Designing a minibinder for a STAS/SEC14 domain protein

The target is a STAS/SEC14 domain-containing protein from Alkaliphilus metalliredigens.

Target sequence: MILKGIAPYISRKQLVSLKILRIFPNNSFLMAKTIIQSNCIHLFSTFFLNRRRLMEINDIKGMYTLKIDLIRNVVYETPRNYWKHEDYLRLHNEYVTKVVPLFNGKPWRKCCDLRTYHISMITEDIQDHVKWGSKNGFIGGVIIIDSSNPATSAIALQMKLGTKHIDFDTMVCESLEEANLWLESRLP

Starting binder: MTKKQRDFLKEIESLDEKELLVLFYILILQEEGESKEFYKKEAKEKIEKKGVDYEKLKKIVEKYYS

In silico complex, binder last:
């Protein structure tokens, strides 16, 4: 099966996604030529984007890494260790002065990888940051948790509290791959 | 999330913000090790000042976490 009229837009990699669901379902050639679906295109795009290098900001004290995706307008935040108020102020200042200006007033989302974060008494700081964010283009996000971590319920509760007053489009996942699939499904 | 974690989060959906904050502080105090030590005094102070039914919230935590 050939999609006439869009052939210039379809590479061999996209043709692998085009396989139709019949005669040779496990044949990559047939799958590439016969199946074009929105989900397949999104999975392919997510895989490709996850492999590229992103702009990176690292905390001077090692408490966080921010990776900024200016194509999808996503901030990948990886907090680490035990946090105090001043650590969160440093993070917030990074968003105000460096990260959010890069989005040029466009809406953005966050992927927050909490798997190496140690539960900390920063809930009010999170609430303040999210409130500021919601007025500055922040429209939703996904958190990544580790179900084997005994603190996971406290972490999830903290994030629920942090976003309680904002009607955000949110998700909880257990891998970066799941998070990226969710983020891709929310692209305008 | 495990079934236990999901059931906990579902059970607390009806709690208001003050109750959720106190519940969070109770969970912090249940944690073993260094995180508890960092926050012990502050968590106790915030629990005492919130005016919530602590026994109700402690029972929820005990039901799901030891």
């Amino acid at each position: 099966m050939i999609l006439k009229g869009i052939a210039p837009y379809i590479s061999r990699k996209q043709l692998v996604s085009l396989k139709i669901l019949r005669i040779f379902p496990n044949n990559s050639f047939l799958m590439a030529k016969t199946i074009i679906q929105s989900n397949c295109i999104h999975l392919f795009s997510t895989f490709f984007l996850n492999r590229r290098r992103l702009m990176e900001i690292n905390d001077i004290k090692g408490m966080y890494t921010l990776k900024i995706d200016l194509i999808r307008n996503v901030v990948y935040e990886t907090p680490r260790n035990y946090w105090k108020h001043e650590d969160y102020l440093r993070l917030h200042n990074e968003y105000v002065t460096k990260v959010v200006p890069l989005f040029n007033g466009k809406p953005w989302r966050k992927c927050c990888d909490l798997r190496t974060y140690h539960i900390s008494m920063i809930t009010e700081d999170i609430q303040d940051h999210v409130k500021w964010g919601s007025k500055n283009g922040f429209i939703g996000g996904v958190i990544i948790i580790d179900s084997s971590n005994p603190a996971t319920s406290a972490i999830a509760l903290q994030m629920k509290l942090g976003t309680k007053h904002i009607d955000f489009d949110t998700m909880v996942c257990e891998s970066l791959e799941e998070a990226n699939l969710w983020l891709e499904s929310r692209l305008p | 999330m495990t079934k236990k974690q999901r059931d906990f989060l579902k059970e607390i959906e009806s709690l208001d913000e003050k109750e959720l904050l106190v519940l969070f502080y109770i969970l912090i105090l249940q944690e073993e090790g260094e995180s508890k030590e960092f926050y012990k005094k502050e968590a106790k102070e915030k629990i005492e000042k919130k005016g919530v039914d602590y026994e109700k919230l402690k029972k929820i935590v005990e039901k799901y976490y030891s």

All structures and binding outcomes here come from computation, not from experiments.

Step 1 applies F24→R + L27→Y to the starting binder. In its second helix, F24 lies against target I119, A154, L157 and Q158, while L27 touches target A154. Predicted affinity decreases sharply, and no reliable pose emerges. Burying a charge in this largely nonpolar patch is probably costly, though the tyrosine may also contribute.

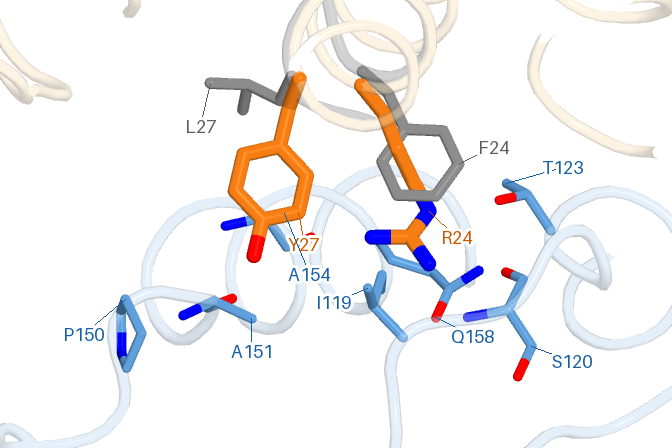
F24→R + L27→Y laid onto the starting pose, with old side chains gray, new ones orange, and target residues including I119, A154 and Q158 blue. In every panel, a dashed line is a polar contact in that particular model; the discussion ignores those that don't recur across predictions.

Step 2 is L21→Y + I28→S. Binder L21 rests on target L161, and binder I28 on target I119. The pair is predicted to destabilize the complex. The binder shifts, with Y21 hydrogen bonding to target E124 and the nearby backbone, while S28 finds no lasting partner. The new bonds apparently cannot repay the lost hydrophobic packing.

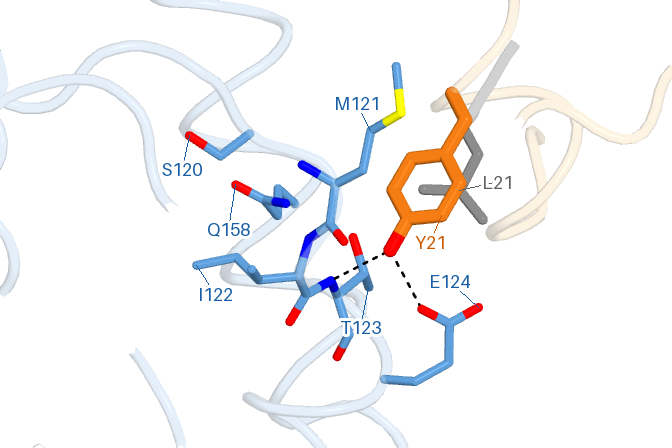
L21→Y near target M121, T123 and E124, with the old binder laid onto the new pose.

Step 3, F24→N + E34→M, replaces the ring lying on target I119 and L157, along with a glutamate that has no steady contact. Predicted affinity decreases. N24 hydrogen bonds to target T123 and the A154 backbone, and M34 reaches target Y82. However, the pose moves and binder M1 and Q5 lose hydrogen bonds, which may outweigh those gains.

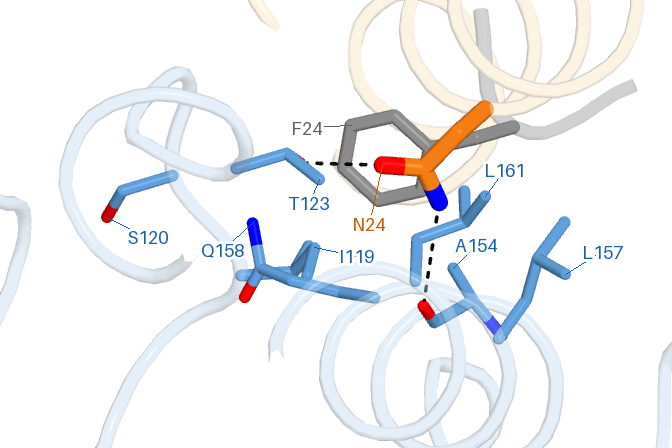
F24→N among target T123, A154, L157 and Q158.

Step 4 tries L20→F + E34→R. Binder L20 sits against target L157, L161 and K164, while E34 has no regular partner. Predicted affinity drops steeply. The binder cannot be placed with confidence, so there are no contacts to explain the result.

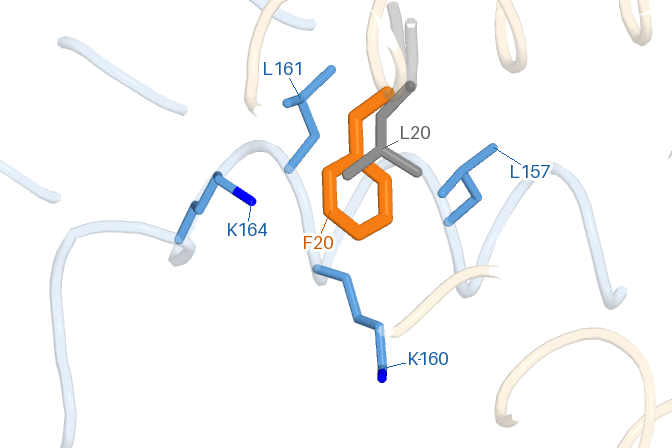
L20→F beside target L157, L161 and K164.

In step 5, E17→F + F24→Y changes a glutamate that hydrogen bonds to target Q127 and H165, plus the ring on target I119 and L157. This is predicted to destabilize the complex severely. F17 gives up those bonds, while Y24 gains others to target T123, Q158 and the S120 backbone. Losing the glutamate's bonds or burying a hydroxyl could each be responsible.

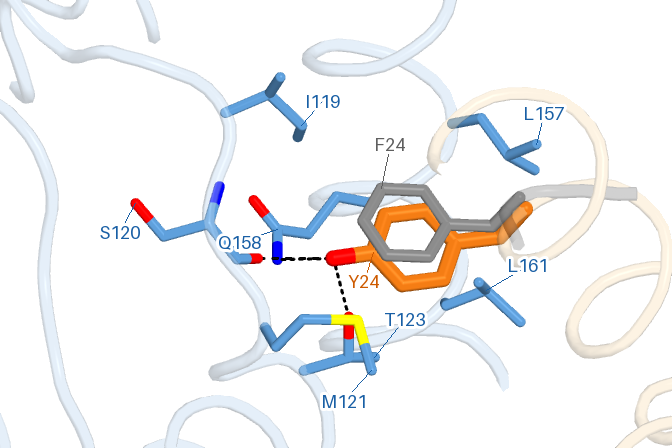
F24→Y with target S120, T123, L157 and Q158.

Step 6 is L27→K + Y39→W. Binder L27 touches target A154, and Y39, in the third helix, hydrogen bonds to target S120 and the W83 backbone. A large decrease in predicted affinity follows, with no dependable pose. Tryptophan lacks tyrosine's hydroxyl and lysine brings charge to a nonpolar contact, so either may be at fault.

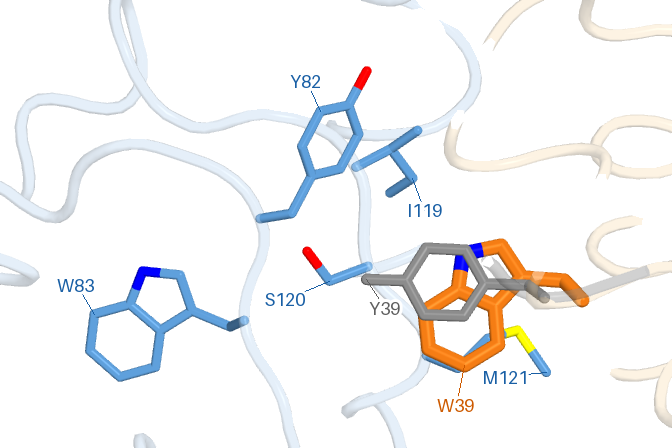
Y39→W near target W83, S120 and M121.

Step 7 makes I28→V + Y65→F. Binder I28 contacts target I119, and binder Y65 both touches and hydrogen bonds to target S153. Predicted affinity increases, and this variant replaces the starting design as the current lead. V28 meets target M121, as does binder A43, while F65 stays against target S153 without the bond. Trimming these side chains may let the helices settle better, but neither mutation can be credited alone.

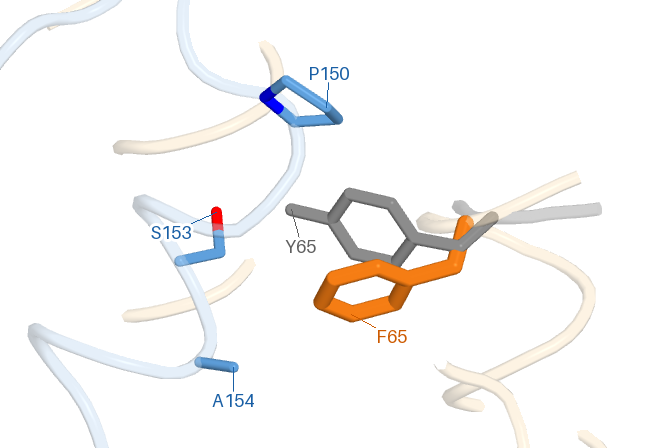
Y65→F beside target P150, S153 and A154.

Step 8, L20→A + L21→V, shortens two leucines on target L161, the first of which also reaches target L157 and K164. Relative to the current lead, predicted affinity decreases. Both new residues touch only L161, and binder Y39 loses its bond to target S120. Alanine is probably too short to cover this hydrophobic surface.

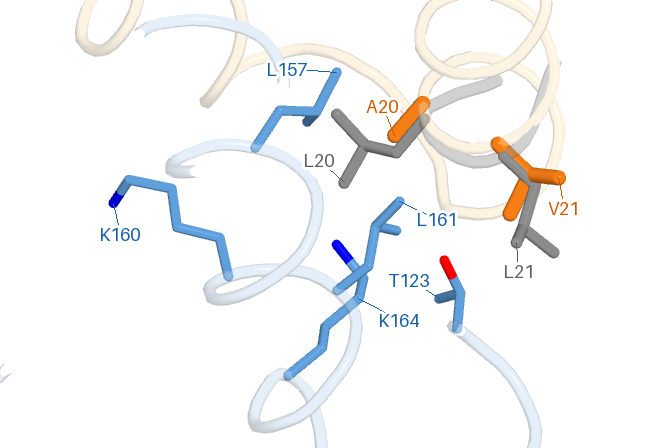
L20→A + L21→V facing target L157, L161 and K164.

Step 9 is D16→Q + F24→V. Binder D16, in a loop, only grazes target K164, while F24 contacts target I119, L157, Q158 and L161. The mutations are predicted to stabilize the complex, and both join the current lead. Q16 has no steady contact, V24 keeps target L157 and Q158, and binder Q5 gains a bond to the target N149 backbone. A compact nonpolar residue may seat the binder better, though the loop mutation could also matter.

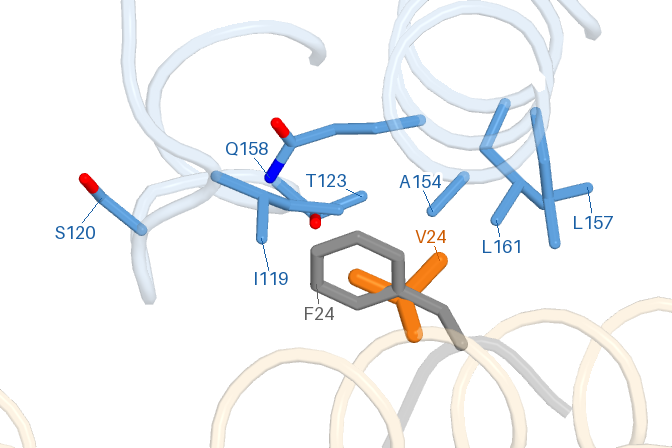
F24→V among target I119, L157, Q158 and L161.

Step 10 tests Y39→L + F65→Y. Binder Y39 nestles among target Y82, W83, S120 and M121 with its hydrogen bonds, and F65 now touches target A154. Predicted affinity falls a long way. Y65 regains its bond to target S153, but L39 retains only target Y82, and the binder's N-terminus loses its bonds to target S147. The missing ring and hydroxyl at position 39 are a plausible cause.

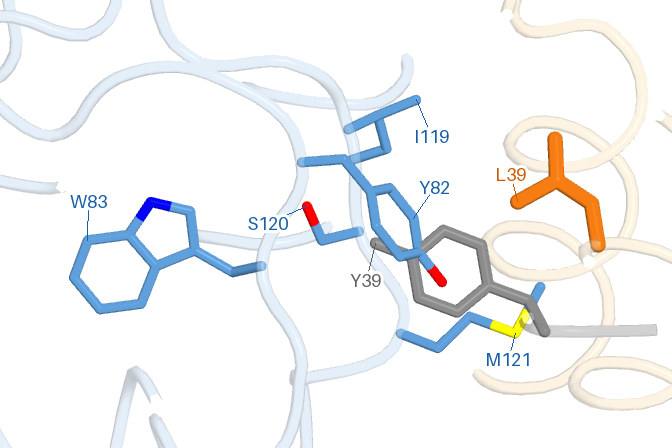
Y39→L with target Y82, W83, S120 and M121.

Step 11, Y25→W + A43→V, enlarges two residues that touch target M121, with Y25 also hydrogen bonding to target E124. The complex is predicted to be less stable. Both still reach M121, but the E124 bond disappears, as does the bond from binder Y39 to the target W83 backbone. The added bulk may nudge neighboring contacts apart.

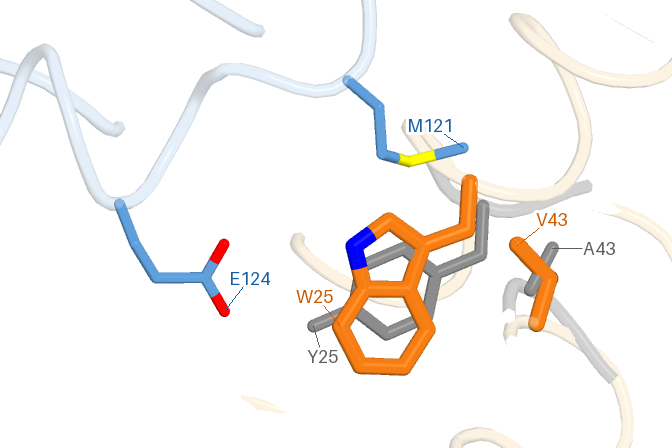
Y25→W + A43→V near target M121 and E124, with the old binder laid onto the new pose.

Step 12 is V24→Q + K46→R. Binder V24 lies on target L157 and Q158, and K46 forms a salt bridge with target E124. Predicted affinity decreases greatly. R46 preserves the bridge, whereas Q24 trades target L157 for I119. A polar amide in this hydrophobic spot seems the likelier problem, although it is not tested alone.

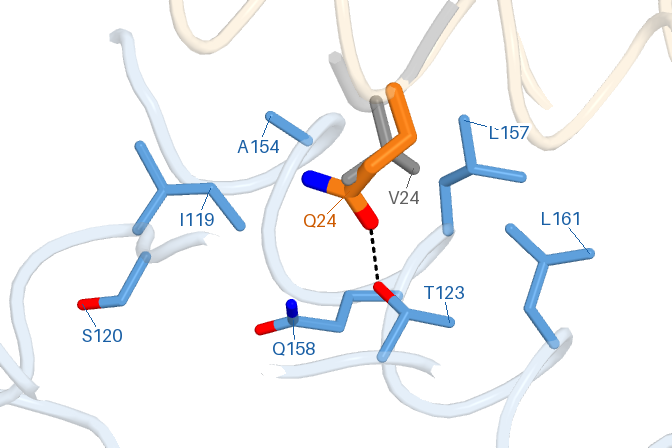
V24→Q among target I119, L157 and Q158.

Step 13 brings V28→F + F38→K. Binder V28 now fits against target I119, S120 and M121, and F38 leans on target K84. The pair is predicted to destabilize the complex substantially. F28 loses I119, K38 makes no steady contact, and binder E31 and S35 no longer rest on target Y82. The ring may be too large, and the new lysine may be repelled by target K84.

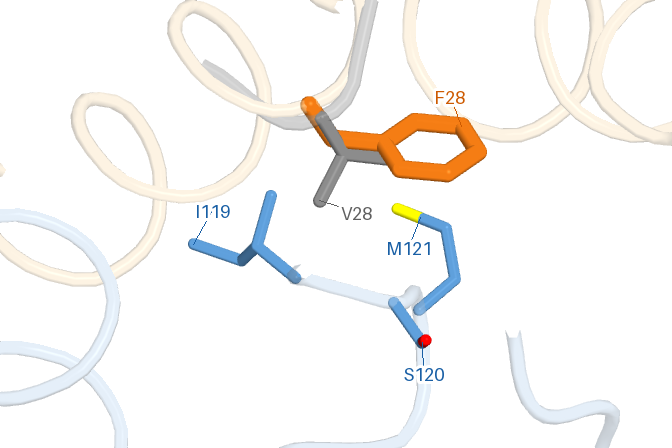
V28→F against target I119, S120 and M121.

In step 14, I12→L + L20→F alters two residues on target L157, with L20 also touching target L161. The result is much weaker predicted affinity. L12 moves to target S153 and A154, F20 spreads across target A154, L157, Q158 and L161, and the binder's N-terminal contacts rearrange. The ring touches more of the target, but perhaps by displacing the rest of the binder.

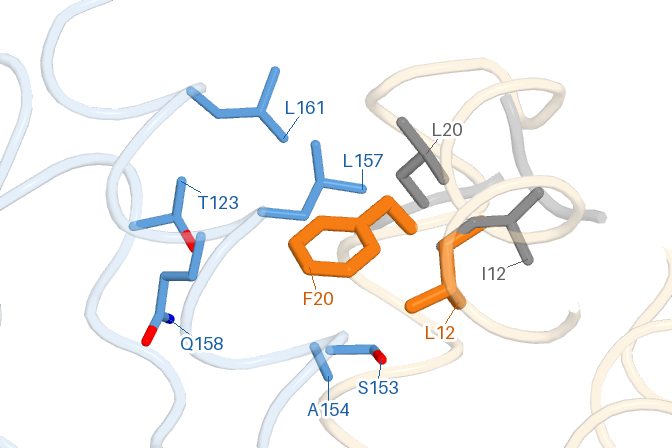
I12→L + L20→F near target S153, A154, L157 and L161, with the old binder laid onto the new pose.

Step 15 is Q5→K + L9→A, in the binder's first helix. Q5 hydrogen bonds to the target backbone at S147 and N149, and L9 touches target S153. Predicted affinity decreases sharply. K5 merely brushes S153, A9 has no lasting contact, and binder M1 loses its bonds to target S147 and E174. The original pair probably helps hold the N-terminus in place.

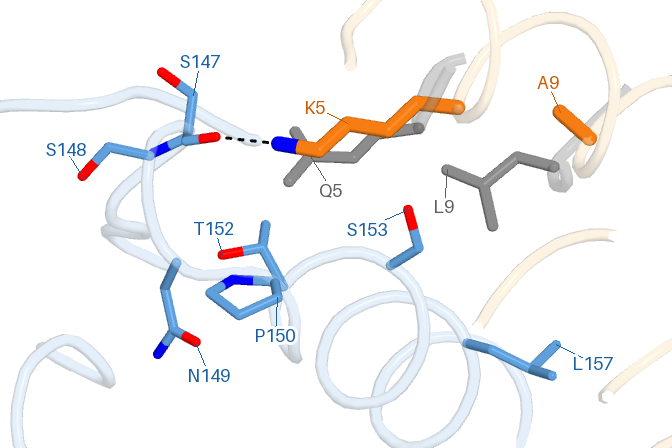
Q5→K + L9→A beside target S147, N149, T152 and S153.

The best design overall comes from step 9 and carries D16→Q + F24→V + I28→V + Y65→F. Its predicted affinity is far higher than that of the starting binder, and its interface is modelled with confidence.

Final binder: MTKKQRDFLKEIESLQEKELLVLVYILVLQEEGESKEFYKKEAKEKIEKKGVDYEKLKKIVEKYFS

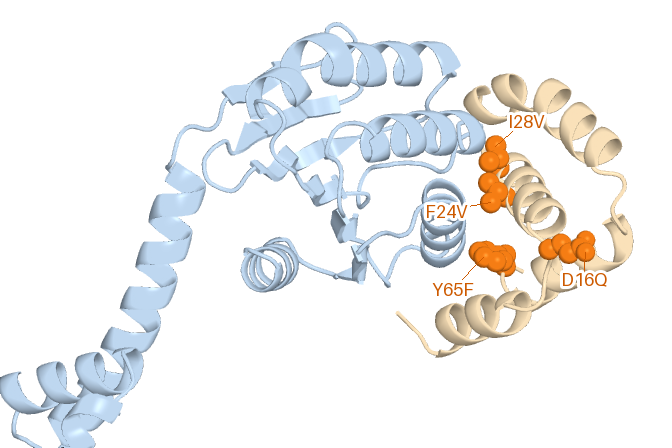
The final complex, with the target pale blue, the binder pale orange, and side chains that differ from the start as orange spheres.

For this target, the predictions favor a nonpolar center built from moderately sized side chains. Binder F8, I12, L20, L21, L23, V24 and L27 cover the target helix bearing A154, L157 and L161, with F65 alongside, while binder V28 meets target I119 through M121. Leucine is favored at binder positions 20 and 21, and valine at 24 and 28. Since the mutations come in pairs, each of these preferences is an inference.

Around that center, the predictions favor keeping specific polar contacts. The binder's M1 backbone and Q5 amide hold the target loop around S147, and binder E17 bonds to target Q127 and H165. Binder Y25 and K46 pair with target E124, and binder Y39 bonds to target W83 and S120, with the neighboring F38 ring on target K84.

The changes to avoid, on these predictions, are polar or charged residues at binder position 24, aromatic rings at 20 or 28, cutting those two back to alanine or serine, and replacing Q5, E17, Y25 or Y39. Extra hydrogen bonds alone do not ensure higher predicted affinity, especially when the binder shifts and gives up contacts elsewhere.